# Antibody Fv against ComEA: predicting the effect of interface mutations

The target is the competence protein ComEA from Pseudomonadaceae.

Target sequence: MTRHFFHIVALTFLFCFSLATHAEPPNTATTAPVASEHAGMIDLNSADADTLARELSGIGASKAQAIVDYRDAHGPFVSVDELLEVQGIGSSILERNEKRLTVKP

Starting antibody Fv, with VH and VL each numbered sequentially from its first residue: VH: QVQLVQSGAEVKKPGASVKVSCKASGYDFTKYFLHWVRQAPGQGLEWIGKIIPQVDRTHFNQKFEDRATLTVDRSTSTVYMELSSLRSEDTAVYYCAKEKKGIFYYWGQGTTVTVSS VL: DIQMTQSPSSLSASVGDRVTITCRTSGNIDDDLAWYQQKPGKAPKLLIYNANKLEDAVPSRFSGSGSGTDYTLTISSLQPEDFATYYCQHNYNLPLTFGGGTKVEIK

The predicted pose of the binder on its target:
Amino acid sequence: MTRHFFHIVALTFLFCFSLATHAEPPNTATTAPVASEHAGMIDLNSADADTLARELSGIGASKAQAIVDYRDAHGPFVSVDELLEVQGIGSSILERNEKRLTVKP
Amino acid sequence: QVQLVQSGAEVKKPGASVKVSCKASGYDFTKYFLHWVRQAPGQGLEWIGKIIPQVDRTHFNQKFEDRATLTVDRSTSTVYMELSSLRSEDTAVYYCAKEKKGIFYYWGQGTTVTVSS
Amino acid sequence: DIQMTQSPSSLSASVGDRVTITCRTSGNIDDDLAWYQQKPGKAPKLLIYNANKLEDAVPSRFSGSGSGTDYTLTISSLQPEDFATYYCQHNYNLPLTFGGGTKVEIK
Repeated sequence: MTRHFFHIVALTFLFCFSLATHAEPPNTATTAPVASEHAGMIDLNSADADTLARELSGIGASKAQAIVDYRDAHGPFVSVDELLEVQGIGSSILERNEKRLTVKP
Repeated sequence: QVQLVQSGAEVKKPGASVKVSCKASGYDFTKYFLHWVRQAPGQGLEWIGKIIPQVDRTHFNQKFEDRATLTVDRSTSTVYMELSSLRSEDTAVYYCAKEKKGIFYYWGQGTTVTVSS
Repeated sequence: DIQMTQSPSSLSASVGDRVTITCRTSGNIDDDLAWYQQKPGKAPKLLIYNANKLEDAVPSRFSGSGSGTDYTLTISSLQPEDFATYYCQHNYNLPLTFGGGTKVEIK
């Protein structure tokens, strides 16, 4: 159900971008350097909750959904350090996962 | 080399506002949270709030949420903390601190704010 | 809010003594704890992060331990320059909170 509905919404979203309406990309223009990132990194601004929960250490379904909810409410993350705004994500979880995380421009 | 240089001491009367500056250098100012922490005479440390300068995104300790404002001048790499409706218990040293991965590695020198009648 | 309780509030010790400072939290903070040293008139200085990781250039006589809600800073052989107040701080949730401090005096 959600995958079929997501397919329709995704096509509509891309069409809105093509028409250049007031539908801006969800990412804020971030100038974070990409050169320090590693291949296979997880983008905090595009990964869904299932991916975050599966791939990140110490982040289960509840925290993964909180990450998605945070970016939906406040706009795209500007840095990986901004994860600290999500309840229950502190410096230890960030340290364990930072080499796997990125914020794409 | 990371440096945080704060504005000078302030003396204020109750009910006034104070605006303390913190000028950052030696790192990409826009990408890291800058925090404000205060310390009343003979007391411990108390977190006030933080800002990420690229987008002016802020979070405050609820205790200060109604009186504290954080603003940014990106052209000078400076954050301003304004505290309004001052009371004598707001007398403290105010620090800015740079966060890296949730940890405060670098602190400003502190700004003494005295609120007295 | 997570409350941070440090003990003792102050202590006096001799050069060479082993000093232990505790920080108890009102809820689990998953090792999201830092220790700071503050000398009079100075800003705090980071010693330990993530409960047990020593910051670079900090002398190895400093160590951190603990987990969950109970954390400890240890100075294995107290030196004259260790006269200071020590604070724990968590970054597990907002608001960030600090312990009340432990003042260490050298006899």

Every structure and every binding effect described here is computed; none has been measured.

## Step 1: VL N91G

Q: The starting design is the first incumbent. In CDR-L3, the mutation VL N91G swaps a polar side chain for none at all. How does predicted binding respond?

A: With a large predicted loss, so the incumbent stays. VL N91 packs against target S91 and its side chain H-bonds to both the backbone and the side chain of that serine. The variant has no reliable modelled pose, so its new contacts can't be read. A likely reason for the loss is that glycine has no side chain to make those bonds.

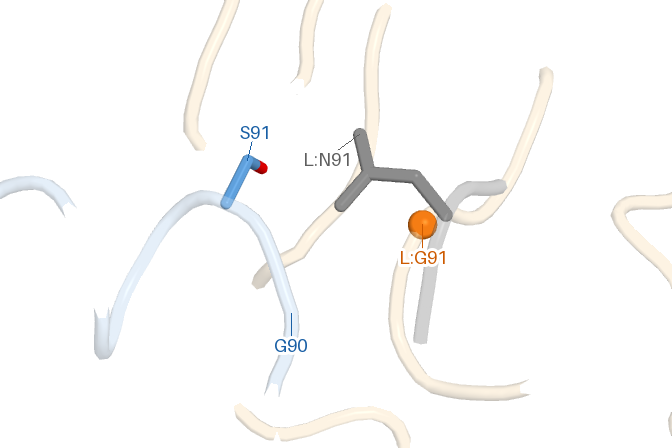
Close-up of VL N91G with target G90 and S91; the old side chain is gray, the new one orange and the target's residues blue. These views use one predicted model apiece and draw its polar contacts as dashes; only those that persist from model to model count as bonds in the text.

## Step 2: VL D30N and VL D32I

Q: Two CDR-L1 mutations come together: VL D30N removes a charge, and VL D32I replaces an acid with a greasy side chain. Better or worse?

A: The pair is predicted to bind far worse, and the incumbent is kept. VL D32 packs on target G90, and its side chain H-bonds to S92 and to the backbone of S91 and S92. VL D30 bonds to S92 through its own backbone. The variant's placement is too uncertain to compare. Isoleucine can't form side-chain H-bonds, which may matter here, but the two effects aren't separated.

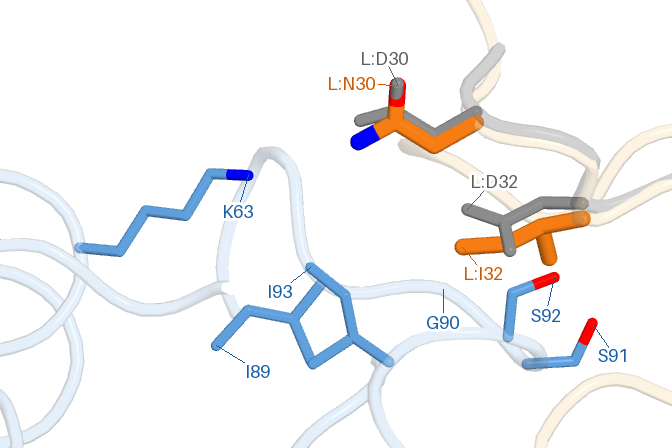
Close-up of VL D32I and VL D30N, laid onto the earlier design's pose, with target K63, I89, G90, S91, S92 and I93.

## Step 3: VH K50N, VH R57Y and VL N50H

Q: Two CDR-H2 mutations, VH K50N and VH R57Y, each remove a positive charge, while VL N50H changes a polar residue in CDR-L2. What follows?

A: A large predicted loss; the incumbent doesn't change. In it, VH K50 forms a salt bridge with target E85, and VH R57 forms one with E82 while also bonding to the backbone of H74. VL N50 H-bonds to S91 and E95. No dependable pose exists for the triple variant. Losing two positive charges opposite target acids is a plausible cause, though the share of each mutation is unknown.

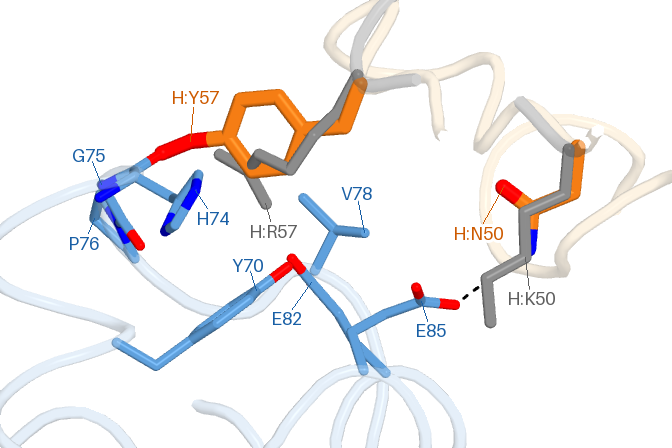
Close-up of VH R57Y and VH K50N with target Y70, H74, G75, P76, V78, E82 and E85.

## Step 4: VL L96Y

Q: Near the end of CDR-L3, VL L96Y trades an aliphatic side chain for a larger aromatic one. Does it help?

A: Yes, there is a large predicted gain, and this variant becomes the incumbent. VL L96 has no lasting contact with the target, and Y96 only grazes L84. Elsewhere, VH F33 moves its packing from E85 to D81, VL L94 gains packing on E85, and VH K31 and Y32 lose their contacts with S79 and D81. Tyrosine's extra size may help fill space near L84, but contacts this modest don't account for so large an effect.

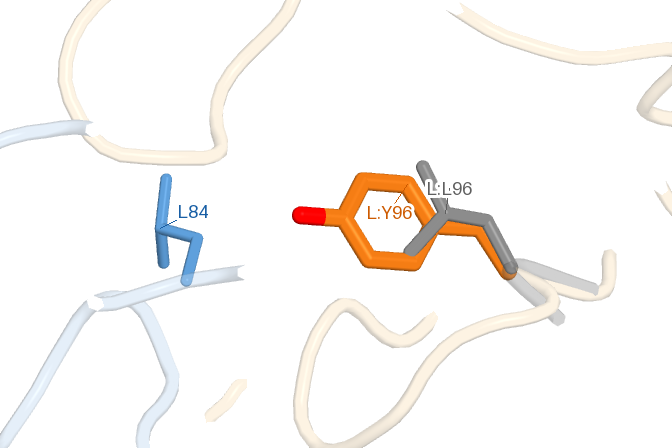
Close-up of VL L96Y with target L84.

## Step 5: VH G102A and VL N91D

Q: VH G102A adds a small side chain in CDR-H3, and VL N91D puts a negative charge in CDR-L3. What is the combined effect?

A: The double variant is predicted to bind far worse than the incumbent, which remains. VL D91 keeps every listed contact of N91 with target S91, and VH A102 now packs on L84, where G102 merely brushed L84 and S91. Meanwhile VH K101 loses its backbone H-bond to D81, and VH F33 its packing there. The local contacts therefore don't explain the loss, and neither mutation can be singled out.

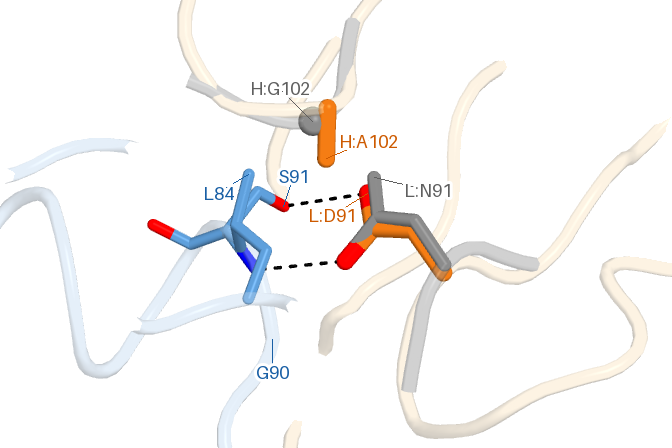
Close-up of VL N91D and VH G102A with target L84, G90 and S91.

## Step 6: VH R57Q

Q: In CDR-H2, VH R57Q keeps a long polar side chain but drops its positive charge. Is that enough?

A: Not according to the prediction: there is a plain loss, and the incumbent holds. VH R57 has a salt bridge with target E82 and a side-chain H-bond to the backbone of H74. Q57 has neither and H-bonds to Y70 instead. VL K53 also loses its salt bridge with E95. The simplest inference is that a neutral glutamine can't replace arginine's charge pairing with E82.

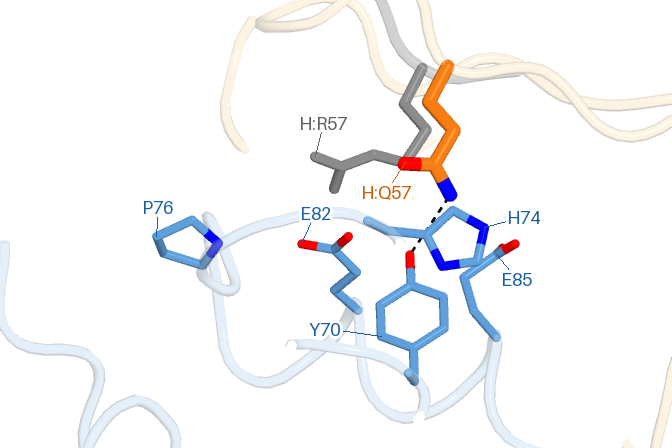
Close-up of VH R57Q with target Y70, H74, P76, E82 and E85.

## Step 7: VH I52L

Q: VH I52L, also in CDR-H2, exchanges two aliphatic side chains of equal size but different branching. Can so mild a mutation matter?

A: It brings a large predicted loss, and the incumbent stays in place. Yet VH L52 packs on target V78 as well as E82, where I52 packs on E82 alone. Around it, VH K31 and Y32 regain contacts with S79 and D81, while VH F33 swaps D81 and E82 for E85, and VH K50 loses packing on E85. These mixed changes don't explain the size of the loss; side-chain shape may be involved.

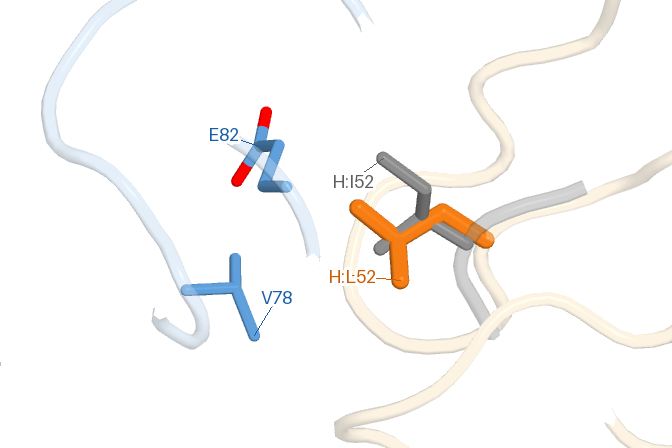
Close-up of VH I52L with target V78 and E82.

## Step 8: VH E99D and VL D32N

Q: VH E99D shortens an acid in CDR-H3, and VL D32N neutralizes one in CDR-L1. Where does predicted binding go?

A: Down, by a large margin, so nothing is carried forward. VH E99 lies near target D81, a pairing of like charges that aspartate would not relieve. VL D32 packs on G90 and H-bonds to S92 and the backbone of S91 and S92. The variant's pose can't be trusted. Asparagine is still polar but lacks aspartate's charge, which may weaken the bonding to the serines; the pairing with E99D leaves this open.

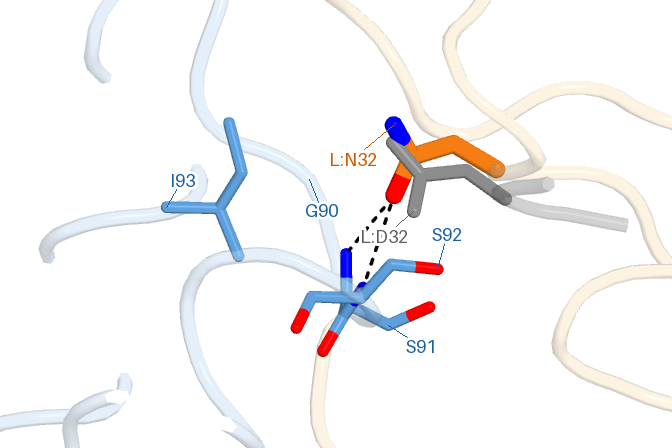
Close-up of VL D32N with target G90, S91, S92 and I93.

## Step 9: VH K50A

Q: VH K50A, alone this time, cuts a long charged CDR-H2 side chain back to a methyl group. What is the result?

A: A large predicted loss, leaving the incumbent untouched. VH K50 packs on target E85 and forms a salt bridge with it. No reliable pose is available for the variant, but alanine has neither the charge nor the length to make that bridge, which is the likely reason. Here the effect belongs to this one position.

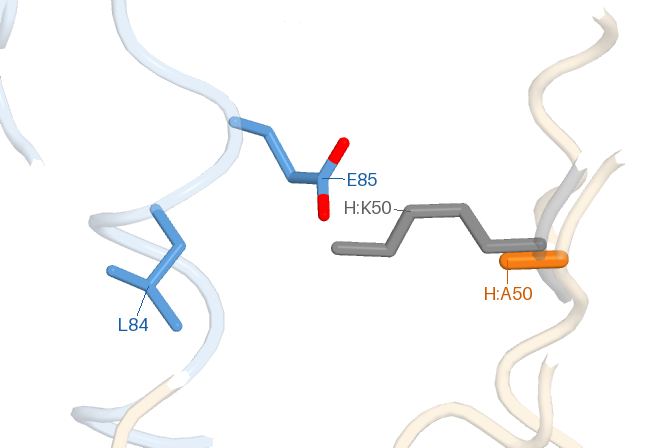
Close-up of VH K50A with target L84 and E85.

## Step 10: VH I103L and VL N91H

Q: VH I103L alters the branching of a CDR-H3 side chain, while VL N91H brings an aromatic ring into CDR-L3. How does the pair fare?

A: It is predicted to bind far worse, and the incumbent survives. VH I103 packs on target S91, whereas L103 makes no lasting contact. VL H91 keeps an H-bond to the S91 side chain but loses the packing and the bond to its backbone. VH K101 also loses its backbone H-bond to D81. Weaker contact with S91 from both chains is a reasonable inference, with the blame undivided.

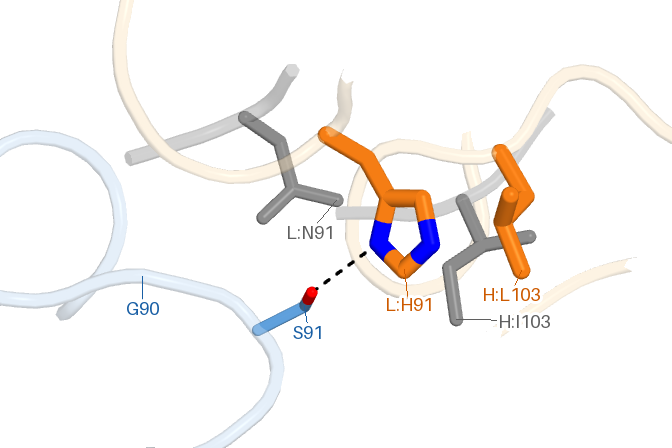
Close-up of VL N91H and VH I103L with target G90 and S91.

## Step 11: VL N91H, VL Y92H and VL Y96L

Q: Three CDR-L3 mutations arrive at once: VL N91H, VL Y92H and VL Y96L, the last restoring the starting residue. What happens?

A: Another large predicted loss, and the incumbent is retained. VL H91 again keeps only an H-bond to the target S91 side chain. H92 grazes I89 and G90 instead of packing on G88, and L96 gives up the slight touch on L84. VL N93 loses its contacts with Q87 and G88 too. Losing the aromatic ring at 96 may contribute, but the three mutations can't be told apart.

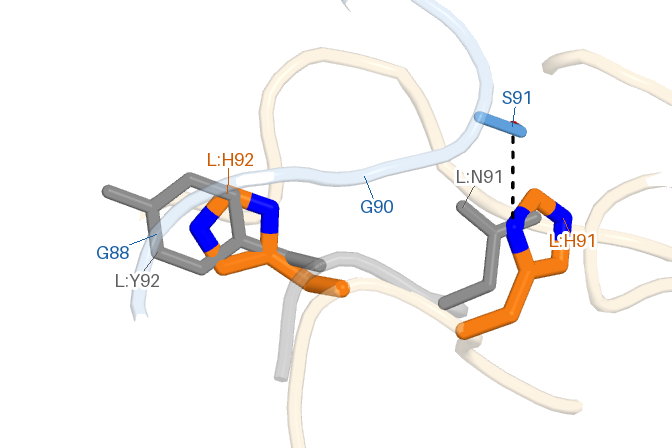
Close-up of VL N91H and VL Y92H with target G88, G90 and S91.

## Step 12: VH K50Y, VL D32R and VL N93Y

Q: VH K50Y removes a positive charge from CDR-H2, VL D32R reverses a charge in CDR-L1, and VL N93Y enlarges a CDR-L3 residue. Is this a better set?

A: No, a plain predicted loss follows, and the incumbent is unchanged. The binder now sits differently on the target: VH Y50 contacts D81 rather than E85, VL R32 packs on P76 rather than near the serines, and VL Y93 packs on K104 and P105. One inference is that the old pose suffers without the K50 charge facing E85, but the shift blurs any residue-by-residue account.

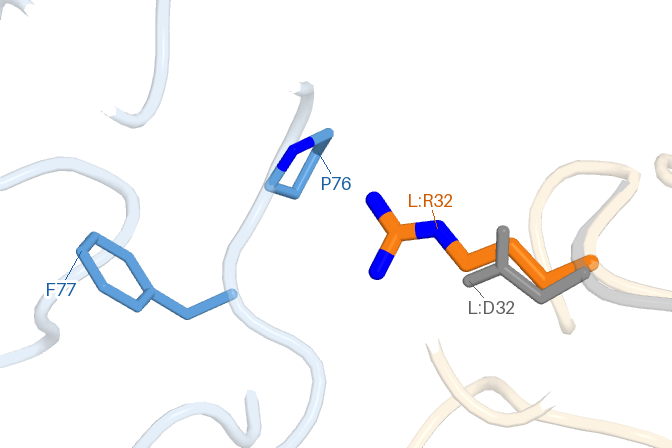
Close-up of VL D32R, the old binder laid onto the new pose, with target P76 and F77.

## Step 13: VL L94Y

Q: In CDR-L3, VL L94Y introduces an aromatic ring with a hydroxyl. Does predicted binding move?

A: Hardly at all: it comes out about level, so the incumbent is not replaced. VL L94 packs on target E85; Y94 does the same and adds an H-bond to it. Against that, VH K50 loses its packing on E85, and VL N93 its H-bond to the backbone of G88. The new bond may simply be offset by these losses.

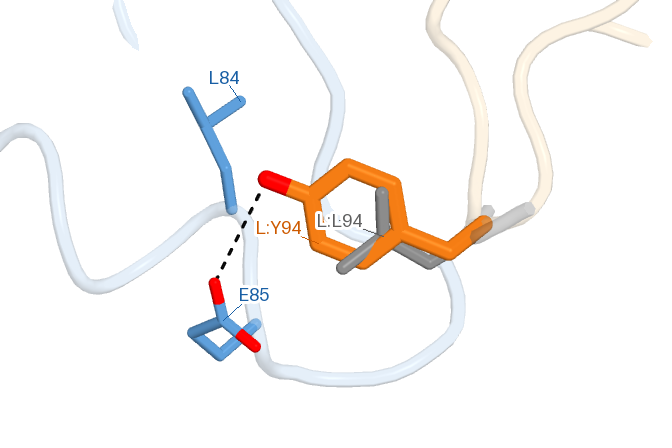
Close-up of VL L94Y with target L84 and E85.

## Step 14: VH K101I and VL L94F

Q: VH K101I turns a charged CDR-H3 residue hydrophobic, and VL L94F adds an aromatic ring in CDR-L3. What does the exchange bring?

A: A plain predicted gain, making this the new incumbent. VH K101 gives up its salt bridge with target E98, but I101 keeps the backbone H-bond to D81 and packs on L94 and E95. VL F94 packs on L84 as well as E85. VH K31, Y32 and F33 gain contacts with S79, D81 and L84. Hydrophobic side chains beside L94 and L84 are a sensible reason, though credit stays shared.

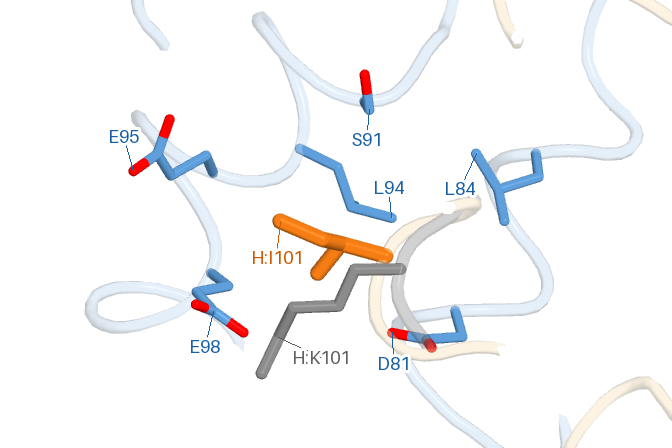
Close-up of VH K101I with target D81, L84, S91, L94, E95 and E98.

## Step 15: VH Q54L and VL D32H

Q: VH Q54L makes a CDR-H2 residue greasy, and VL D32H puts a ring in place of a CDR-L1 acid. Do they improve the incumbent?

A: They bring a large predicted loss, and it keeps its place. VH L54 packs on target V78 just as Q54 does. VL H32 touches more of the target, reaching S91 and I93, but VL D30 and D31 lose their backbone H-bonds to S92, and VH R57 loses its bond to Y70. The bulkier histidine may disturb its CDR-L1 neighbors, although the pairing prevents certainty.

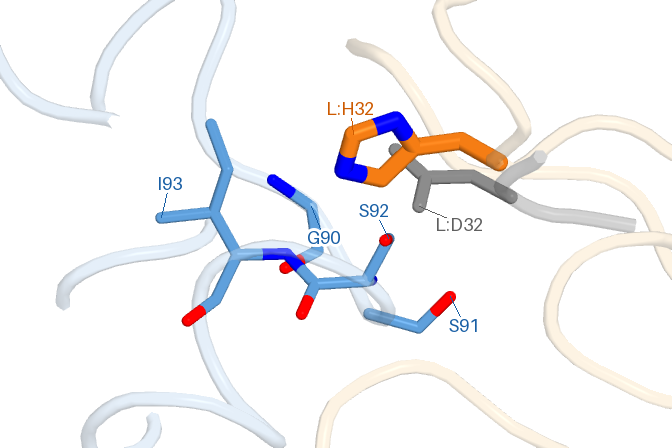
Close-up of VL D32H with target G90, S91, S92 and I93.

## Step 16: VH V55I, VL N91Q and VL Y92H

Q: VH V55I adds a little bulk in CDR-H2, while VL N91Q lengthens a CDR-L3 amide and VL Y92H shrinks the ring beside it. What is the outcome?

A: The trio is predicted to bind better, a plain gain, and becomes the incumbent. VH I55 packs on target V78, which V55 scarcely reached. VL Q91 trades a side-chain H-bond to S91 for packing and a bond between the two backbones. H92 loses G88 and skims I89 and G90; VL F94 also loses its packing on L84 and E85. Isoleucine's extra bulk against V78 may help, but no single mutation earns the credit.

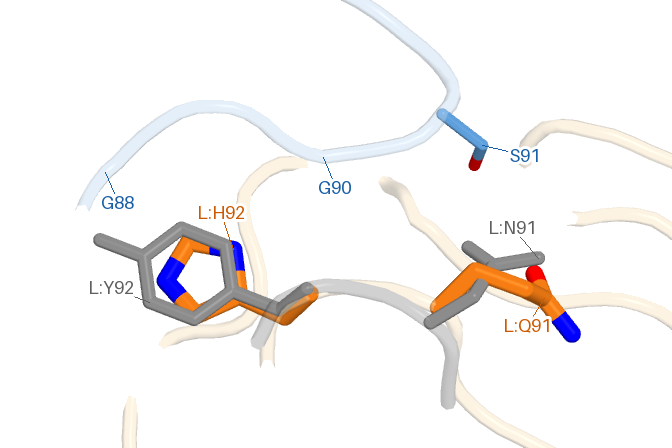
Close-up of VL N91Q and VL Y92H with target G88, G90 and S91.

## Step 17: VH F33L, VH I101L and VH G102L

Q: Three leucines enter VH: F33L in CDR-H1, and I101L and G102L in CDR-H3. Does the added aliphatic character pay off?

A: No; a large predicted loss results, and the incumbent stands. VH F33 packs on target D81, E82 and L84, but L33 only skims D81 and E85. L101 keeps the backbone H-bond to D81 and the packing on L94, and L102 packs on L84, G90 and S91. VH K31, Y32 and I103 lose their contacts. Leucine's lack of an aromatic ring at 33 is one possible reason among three mutations.

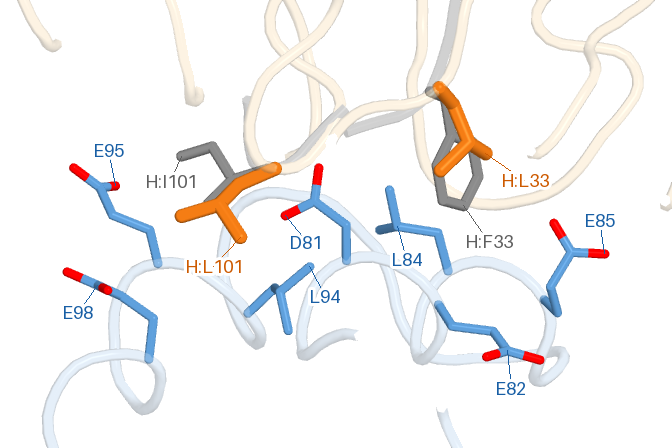
Close-up of VH I101L and VH F33L with target D81, E82, L84, E85, L94, E95 and E98.

## Step 18: VH G102M

Q: VH G102M, on its own, places a long flexible side chain at the CDR-H3 glycine. Does it find a use?

A: It finds contacts, yet the variant is predicted to bind far worse, and the incumbent remains. VH M102 packs on target S91 and L94, where G102 just grazes D81 and L84. In turn, VH I103 loses its packing on S91, and VH F33 exchanges L84 for E85. The bulk of methionine probably crowds its neighbors, so its own contacts come at their expense.

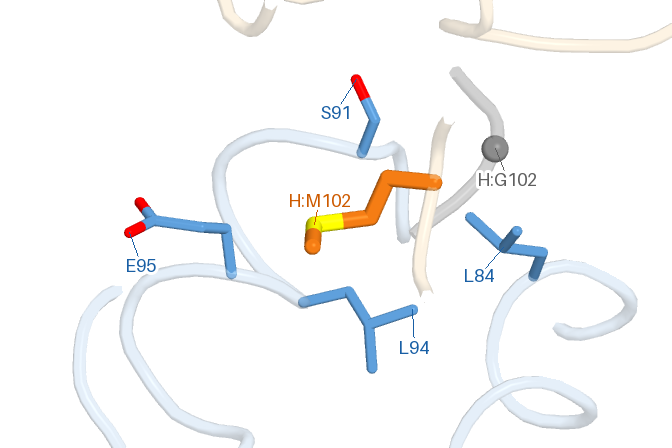
Close-up of VH G102M with target L84, S91, L94 and E95.

## The final design

The variant from step 16 is the overall best, with a large predicted gain over the start. It carries VH V55I and K101I, and VL N91Q, Y92H, L94F and L96Y.

Final antibody Fv: VH: QVQLVQSGAEVKKPGASVKVSCKASGYDFTKYFLHWVRQAPGQGLEWIGKIIPQIDRTHFNQKFEDRATLTVDRSTSTVYMELSSLRSEDTAVYYCAKEKIGIFYYWGQGTTVTVSS VL: DIQMTQSPSSLSASVGDRVTITCRTSGNIDDDLAWYQQKPGKAPKLLIYNANKLEDAVPSRFSGSGSGTDYTLTISSLQPEDFATYYCQHQHNFPYTFGGGTKVEIK

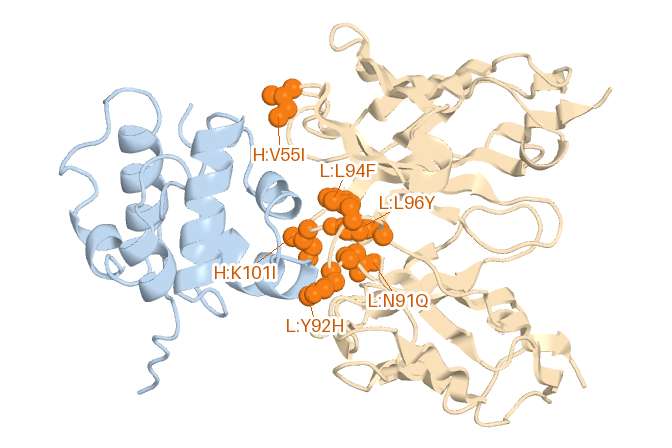
The whole final complex, with the target pale blue, the binder pale orange and the side chains that differ from the start shown as orange spheres.

## What this target wants from a binder

The predictions favor positive charge in CDR-H2 facing the target's acidic helix. VH K50 pairs with E85 and VH R57 with E82; losing either charge alone costs predicted binding. VH I52 is best left as isoleucine, even though the contacts don't say why.

Around target L84 and L94, they favor hydrophobic or aromatic side chains. VL Y96 has the clearest support, having been tested alone. VH I101 and VL F94 arrived together, so their merits are shared, and VH F33 looks worth keeping on combined evidence only. VH I55 suits V78, with the same caution.

At target S91 and S92, small polar partners do well. VL D32 is best kept: asparagine, isoleucine, arginine and histidine all accompanied losses, though never alone. At VL 91, glycine fails by itself, aspartate and histidine appear only in losing combinations, and glutamine appears in a winning one.

The main thing to avoid is a side chain at VH G102. Methionine alone brings a large predicted loss, and alanine and leucine each appeared in losing sets, even while gaining contacts of their own. More contact at one residue is thus no guarantee of better predicted binding. One question stays open: VH E99 still sits near D81, like charge facing like, and no neutral or positive replacement has been tried.